Side-chain edits in a minibinder for a bacterial thioesterase

The target is a bacterial thioesterase, or possibly one domain of it, with this sequence: MFRHGQCDPAGIVYTPKFFDVFNQVVEAWFCERLGIDYYEIIGPRRTGLGYASVGATFFSPCMMGDEIDVFVTVAAIGSKSYQLQLHALKGGSEALRGNLTTVTTCLKEHRAIGIPEDIKAALAAYAELSN

The starting design is an 86-residue minibinder: MKIRMVARPEAIEYYRRRVARGGPNAKEIRRALKHLEKIKGWPAIELHVDVFPLGDYDKEVTIDVEYDQDAGAWKVTQDIRPRPPQ

Co-folded model of the target and the binder:
Amino acid sequence: MFRHGQCDPAGIVYTPKFFDVFNQVVEAWFCERLGIDYYEIIGPRRTGLGYASVGATFFSPCMMGDEIDVFVTVAAIGSKSYQLQLHALKGGSEALRGNLTTVTTCLKEHRAIGIPEDIKAALAAYAELSN
Amino acid sequence: MKIRMVARPEAIEYYRRRVARGGPNAKEIRRALKHLEKIKGWPAIELHVDVFPLGDYDKEVTIDVEYDQDAGAWKVTQDIRPRPPQ
Repeated sequence: MFRHGQCDPAGIVYTPKFFDVFNQVVEAWFCERLGIDYYEIIGPRRTGLGYASVGATFFSPCMMGDEIDVFVTVAAIGSKSYQLQLHALKGGSEALRGNLTTVTTCLKEHRAIGIPEDIKAALAAYAELSN
Repeated sequence: MKIRMVARPEAIEYYRRRVARGGPNAKEIRRALKHLEKIKGWPAIELHVDVFPLGDYDKEVTIDVEYDQDAGAWKVTQDIRPRPPQ
């Protein structure tokens, strides 16, 4: 469980709150849709799934108590990186869209590595749902 | 807030309308629609996340994050900056 920060009345300064949502979605997505335990990757396997870029576009407010539908698409798969889009909808209309670029790294040697084969295969299989 | 990882008919219809209208994000919108049509009927995954209202809803922003292994969470490592125009 990720901790949430203080609410910022101006809003934009504390955008980390939507990234807490992104992180929890990505973790669940790995486990439930890719069949790969996210915490096994970053823990025992010592493989980092750090972001090179995290972007978000906001279309409408999301409040505590809202029911938000989210789905993930794979925008690109590279040799050492991949891009995900997270689509968040409220009431059937898009409220938020996330753009996440992940670079796979070796946490022991602190360098980028090729996407591990099981992860790459799962990403590719999932990406075919968008064809 | 309640998050459901699910594809519902109203979401599919939304993306159909967006594809029909066209625009600068046409590729990603078509990708989303094709995806939703294939995953409809999958069981939902429910998450509960405590969040407060999000900020400026008419802009995309880019921030840098780093995983903090001690906290088991992502942290912001750089201030919020506007995303470059596409």

The site spans strands, helices and loops. The binder's first strand pairs with the target strand around Ile68 and Val70, and its second lies across the target helix carrying Val25 and Ala28. Its helices cover target Phe71 and Leu89 and reach toward Leu129. All structures and binding outcomes here come from computation, and none has been measured.

Each variant is made from the best design so far, called the parent, and compared with it. Edits always refer to binder residues.

1. F52L changes a loop phenylalanine that only grazes target Lys17, Cys62 and Met64. With this edit in place, the binder is predicted to bind far worse, and no reliable bound arrangement emerges. Such light contacts do not explain the loss, though the ring may help shape the binder's loop.

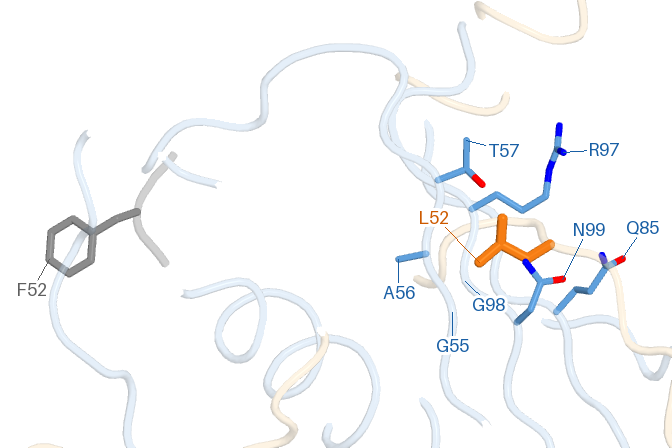
F52L is overlaid on the parent's pose, with the old side chain gray, the new one orange and target residues, including Ala56, Thr57 and Arg97, blue. Dashes in these pictures mark polar contacts in a single prediction; the description keeps to bonds found in a majority of the models.

2. E10G+W74V alters Glu10, a first-helix residue that brushes target Gly92, and Trp74, a fourth-strand residue resting against target Gly50 and Tyr51. If these edits are introduced, the predicted verdict is severe impairment. The binder cannot be placed with confidence. Glycine may loosen the helix and valine may leave a cavity, but their effects are not separated.

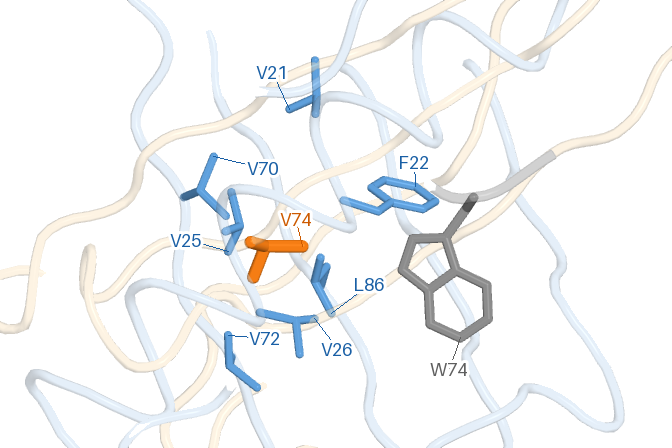
W74V is overlaid on the parent's pose, with target Val21, Phe22, Val25 and Val70.

3. L47I+F52I changes Leu47, which lies against target Val25 and Ala28 from the second strand, and the lightly engaged Phe52. For this variant, computed binding strength shrinks sharply, leaving no dependable pose. Isoleucine branches close to the backbone and could fit poorly at either position.

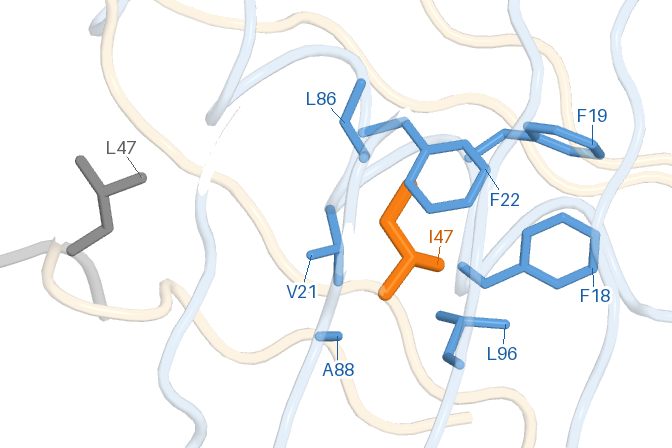
L47I is overlaid on the parent's pose, with target Phe18, Phe19, Val21 and Phe22.

4. Y57V+Q69M edits two loop residues: Tyr57 leans on target Ser60 and Pro61, while Gln69 has no lasting target contact. For the modelled complex, the pair is a strongly affinity-reducing change, and the binder's position becomes uncertain. Losing the broad tyrosine ring is a plausible cause, although the methionine may also contribute.

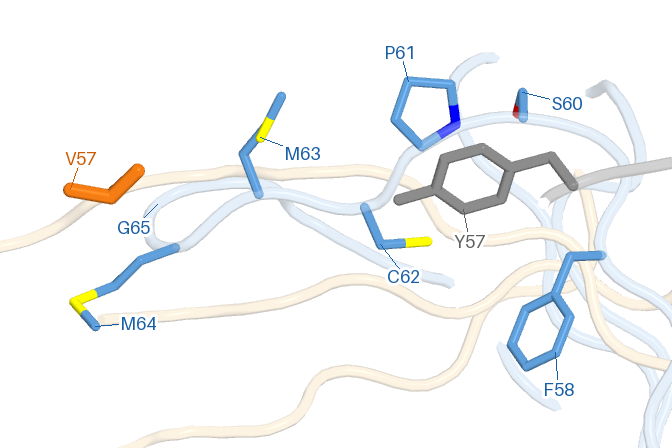
Y57V is overlaid on the parent's pose, with target Ser60, Pro61 and Met63.

5. I80V shortens a fourth-strand residue that touches target Thr15. With valine in place, the binder is expected to bind far worse, and it finds no convincing pose. Isoleucine's extra carbon may complete local packing, but its contact hardly accounts for so large an effect.

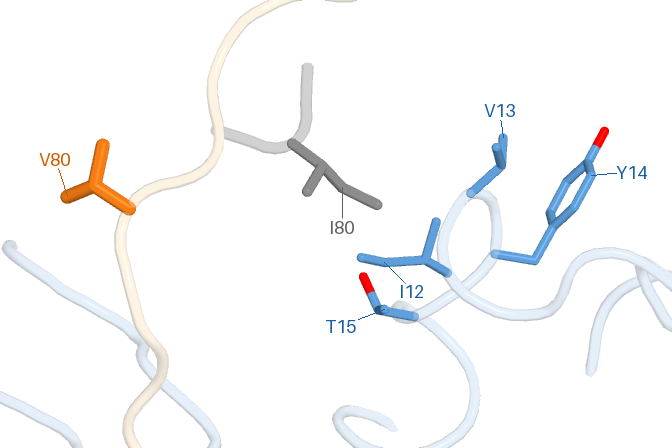
I80V is overlaid on the parent's pose, with target Ile12 through Thr15.

6. F52L+I80P replaces the ring skimming target Lys17, Cys62 and Met64 and the isoleucine beside target Thr15. If both are introduced, the prediction is heavy impairment, with no trustworthy placement. F52L alone already has this effect, so the cost of proline, which generally disrupts strands, cannot be read here.

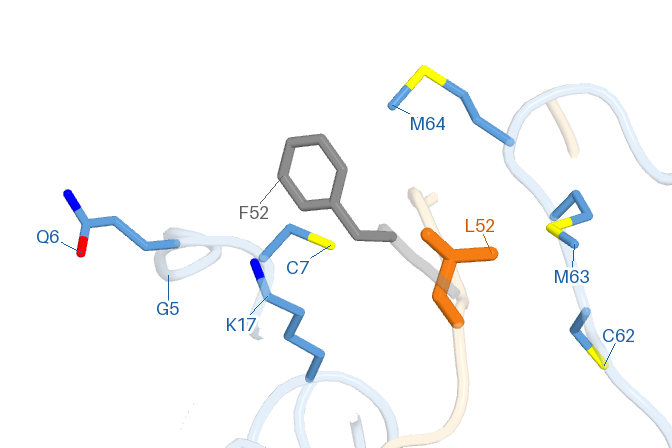
F52L is overlaid on the parent's pose, with target Lys17, Cys62 and Met64.

7. A11I+K38R edits both helices. Ala11 scarcely reaches target Leu89, while Lys38 rests on target Leu129 and hydrogen-bonds to the backbone of Glu128 and Asn131. Predicted binding strength grows, and this variant becomes the parent. Ile11 now fits against target Asp69 and Leu89, and Arg38 keeps the lysine's contacts, though binder Val6 loses its hold on target Asp69 and Val70. Better filling of the space by Leu89 is a likely reason, but neither edit is tested alone.

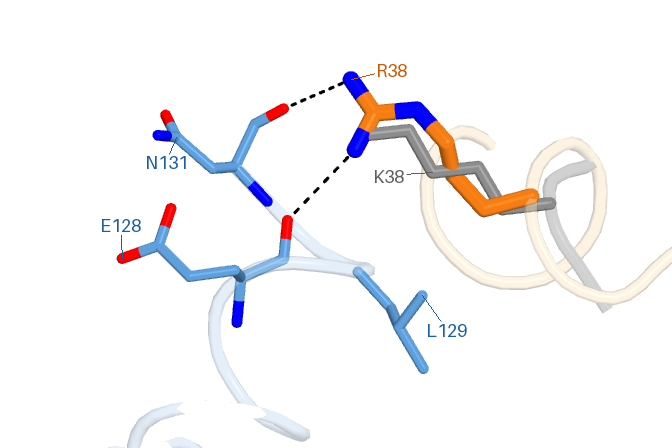
K38R is shown with target Glu128, Leu129 and Asn131.

8. H35F replaces a second-helix histidine nestled among target Thr73, Tyr126, Leu129 and Ser130, with hydrogen bonds to Tyr126, Ser130 and the Val72 backbone. In the modelled complex this is a roughly affinity-neutral change, and the parent keeps His35. Phenylalanine gives up the hydrogen bonds but retains the packing and adds target Phe71, so nonpolar contact may offset the polar loss.

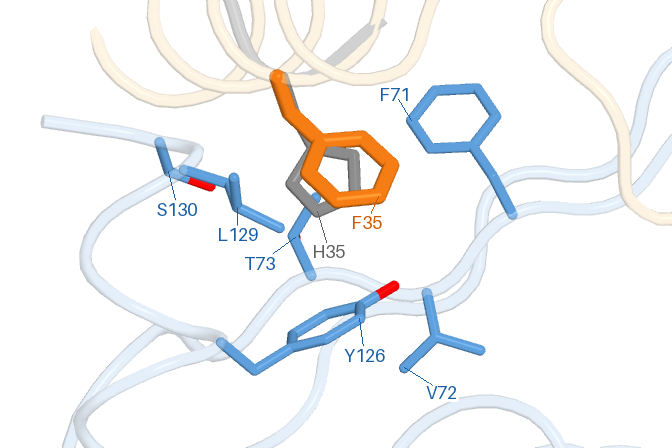
H35F is shown with target Phe71, Thr73, Tyr126 and Ser130.

9. P53D replaces a loop proline that has no persistent target contact in this parent. With aspartate in place, the binder is predicted to bind better, and the edit is carried forward. Asp53 meets target Tyr14, and binder Leu54 gains a backbone hydrogen bond with target Cys62. No salt bridge appears, so the benefit may come from freeing the loop of proline's constraint.

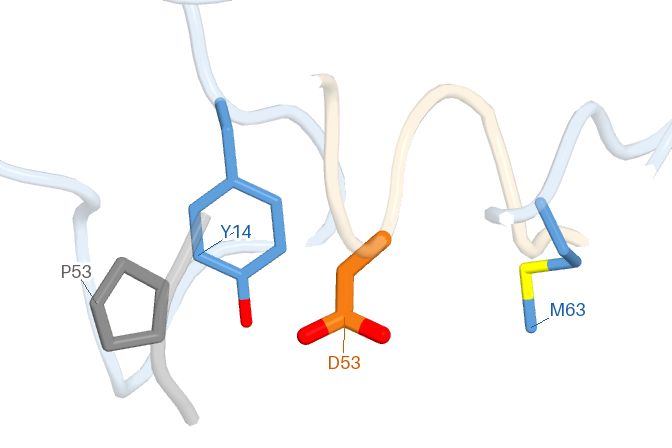
P53D is shown with target Tyr14 and Met63, with the parent overlaid on the variant's pose.

10. Y14R changes the binder's own Tyr14, which spreads from the first helix over target Leu89, Gly92, Ser93 and Glu94. If arginine is introduced, the computed verdict is severe impairment, without a well-defined pose. Arginine probably replaces the flat ring poorly, and it adds positive charge where binder Arg18 already lies close to target Arg97.

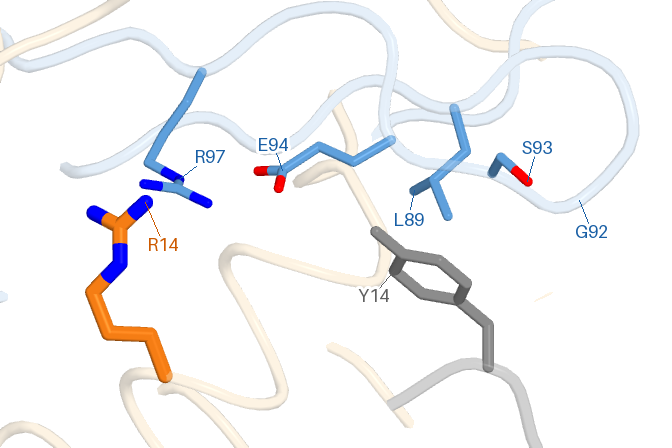
Y14R is overlaid on the parent's pose, with target Leu89, Glu94 and Arg97.

11. K34R edits a second-helix lysine lying against target Ser130. For this variant, predicted binding strength grows, and it becomes the parent. Arg34 hydrogen-bonds to the backbone of target Ser130, and binder Arg38 gains a bond to that of target Leu129, although binder Tyr15 loses its bond to target His87. Arginine's reach and hydrogen-bond donors probably suit the exposed carbonyls at this helix end.

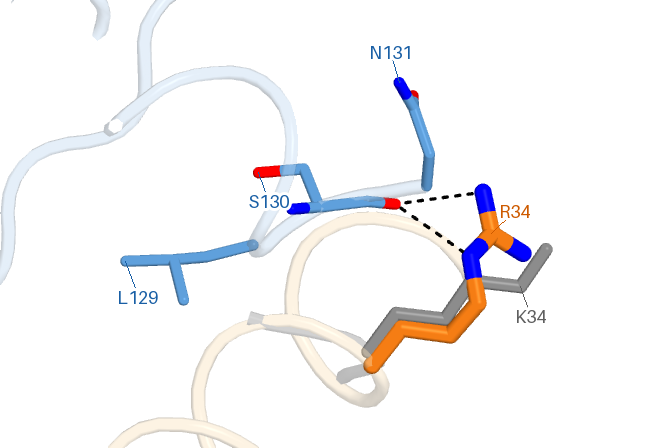
K34R is shown with target Leu129, Ser130 and Asn131.

12. R4F+K59L removes two positive charges from strands. Arg4 forms salt bridges with target Glu67 and Asp69 and pairs with the backbone of Ile68 and Val70, while Lys59 pairs with the backbone of target Phe58. For the modelled complex, this is a strongly affinity-reducing change. Phe4 keeps its backbone pairing and touches target Glu67, Leu59 meets target Phe19 instead of Phe58, and the binder shifts. The lost salt bridges are a likely cost, but either edit could be responsible.

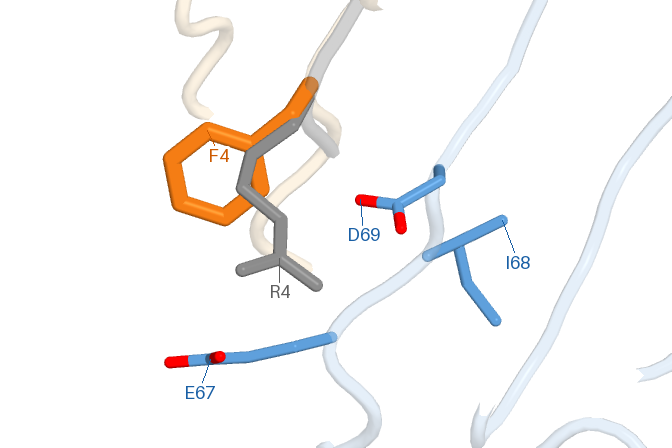
R4F is shown with target Glu67, Ile68 and Asp69.

13. R83K changes a loop arginine in marginal contact with target Thr57. With lysine in place, the binder is expected to bind worse. Lys83 only skims target Phe58 and Phe59, while binder Ile3, Leu47 and Val49 lose touch with target Val21, Gln24 and Asp20, respectively. The local contacts offer no clear explanation.

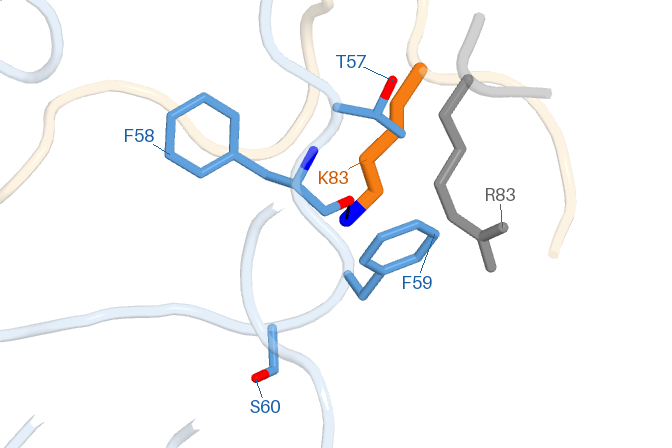
R83K is shown with target Thr57, Phe58 and Phe59.

14. W74L replaces a tryptophan that, in this parent, makes no sustained target contact. If leucine is introduced, the predicted verdict is major impairment. Leu74 also stays off the target, yet contacts elsewhere disappear, including the bond from binder Arg38 to target Leu129. This suggests that the large ring supports the binder's own structure.

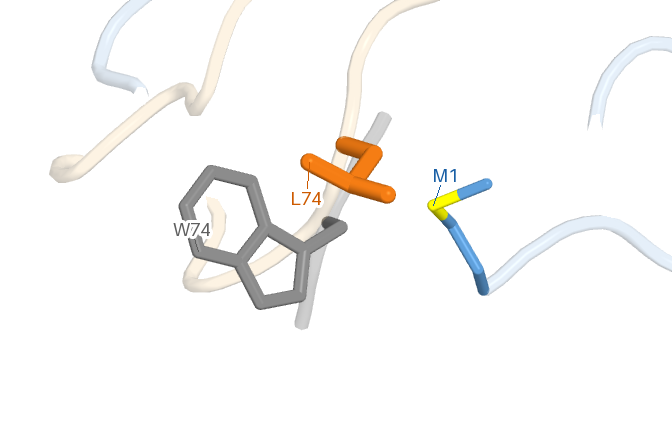
W74L is shown with target Met1, with the parent overlaid on the variant's pose.

15. F52V edits Phe52, which now both rests on target Met64 and pairs with its backbone. For this variant, computed binding strength shrinks. The binder moves, and Val52 contacts target Val21 instead. As with leucine and isoleucine, a smaller aliphatic side chain may be unable to hold the loop as the ring does.

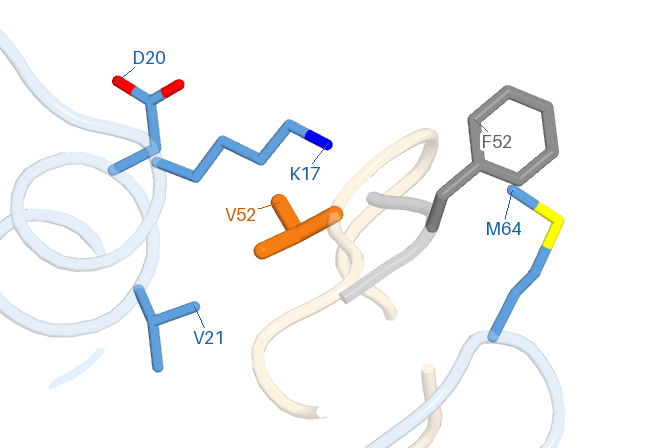
F52V is shown with target Lys17, Asp20, Val21 and Met64.

16. Y57M replaces a loop tyrosine that now just brushes target Phe58. In the modelled complex, this is an affinity-reducing change. Met57 reaches target Pro61 and Met63, but the binder settles differently, and its Met1 and Ile3 lose target Met63 and Val21, respectively. The local gain apparently comes at the expense of the wider fit.

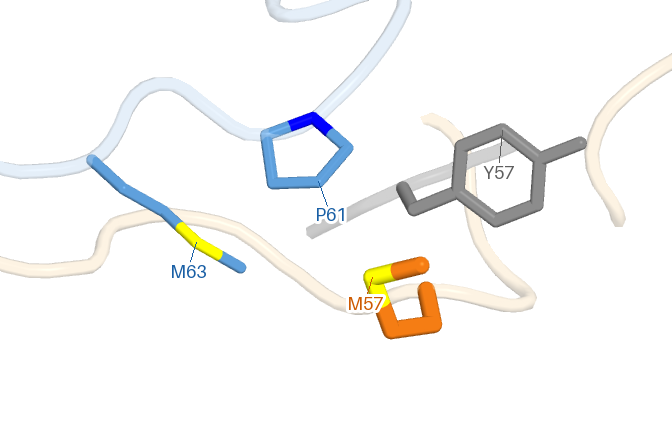
Y57M is shown with target Pro61 and Met63, with the parent overlaid on the variant's pose.

17. I45P changes a second-strand isoleucine lying along target Glu32 and Arg33. With proline in place, the binder is predicted to bind far worse. Pro45 retains only the Glu32 contact, and the pose changes. Proline lacks a backbone amide hydrogen and probably distorts the strand.

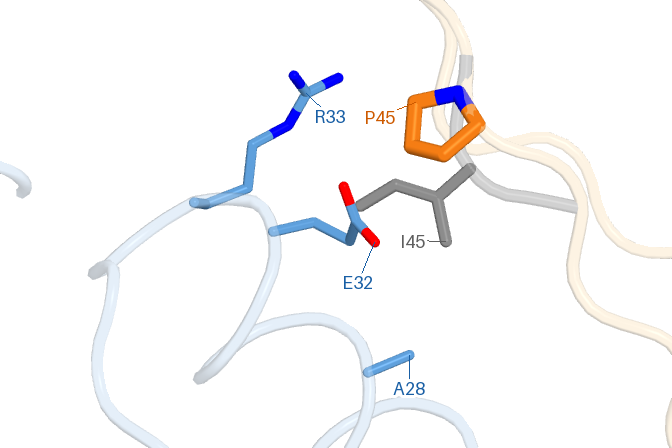
I45P is shown with target Ala28, Glu32 and Arg33.

18. W74Y substitutes a smaller aromatic ring for Trp74, which has no stable target contact in the parent. If it is introduced, the computed verdict is impairment. Tyr74 hydrogen-bonds to the backbone of target Tyr51, but the binder is displaced and its first strand trades some contacts for others. The loss is milder than with leucine, consistent with a structural need for aromatic bulk.

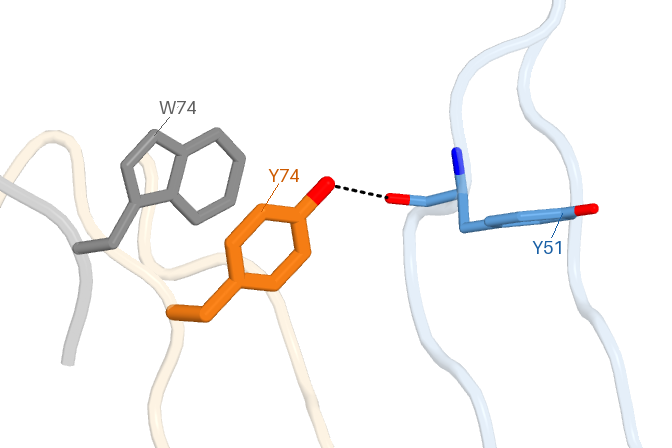
W74Y is shown with target Tyr51, with the parent overlaid on the variant's pose.

The best design of the series carries A11I+K34R+K38R+P53D. It is predicted to bind far better than the start, with a confidently modelled interface.

Its sequence is: MKIRMVARPEIIEYYRRRVARGGPNAKEIRRALRHLERIKGWPAIELHVDVFDLGDYDKEVTIDVEYDQDAGAWKVTQDIRPRPPQ

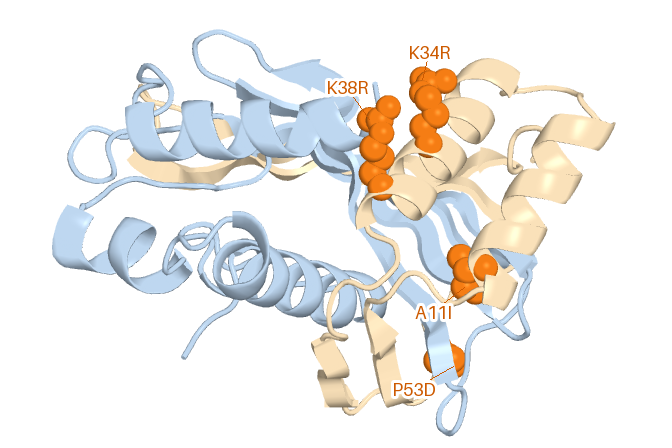
The whole complex is shown with the target pale blue, the binder pale orange and the side chains from A11I+K34R+K38R+P53D as orange spheres.

The predictions favor a binder that pairs its backbone with this target's strands, at Ile68 and Val70 and at Val54, Ala56 and Phe58. Binder Arg4 and Arg8 supply positive charge beside target Glu67 and Asp69. Nonpolar side chains at binder positions 3, 5, 45, 47 and 49 cover the target's helical face from Asp20 to Arg33.

On the binder's helices, the favored design sets Ile11, Tyr14 and Tyr15 around target Leu89, and directs Arg34 and Arg38 at the backbone of the target's C-terminal end. Ile11 and Arg38 are supported only as a pair. Position 35 accepts either histidine or phenylalanine, and loop position 53 does better with aspartate than with proline.

The predictions disfavor arginine at binder position 14, proline at 45, and the joint replacement of Arg4 and Lys59 with nonpolar residues. They also favor keeping binder Phe52, Tyr57, Trp74, Ile80 and Arg83. Several of these hardly meet the target, so sparse contact is no assurance that a side chain can be replaced without cost.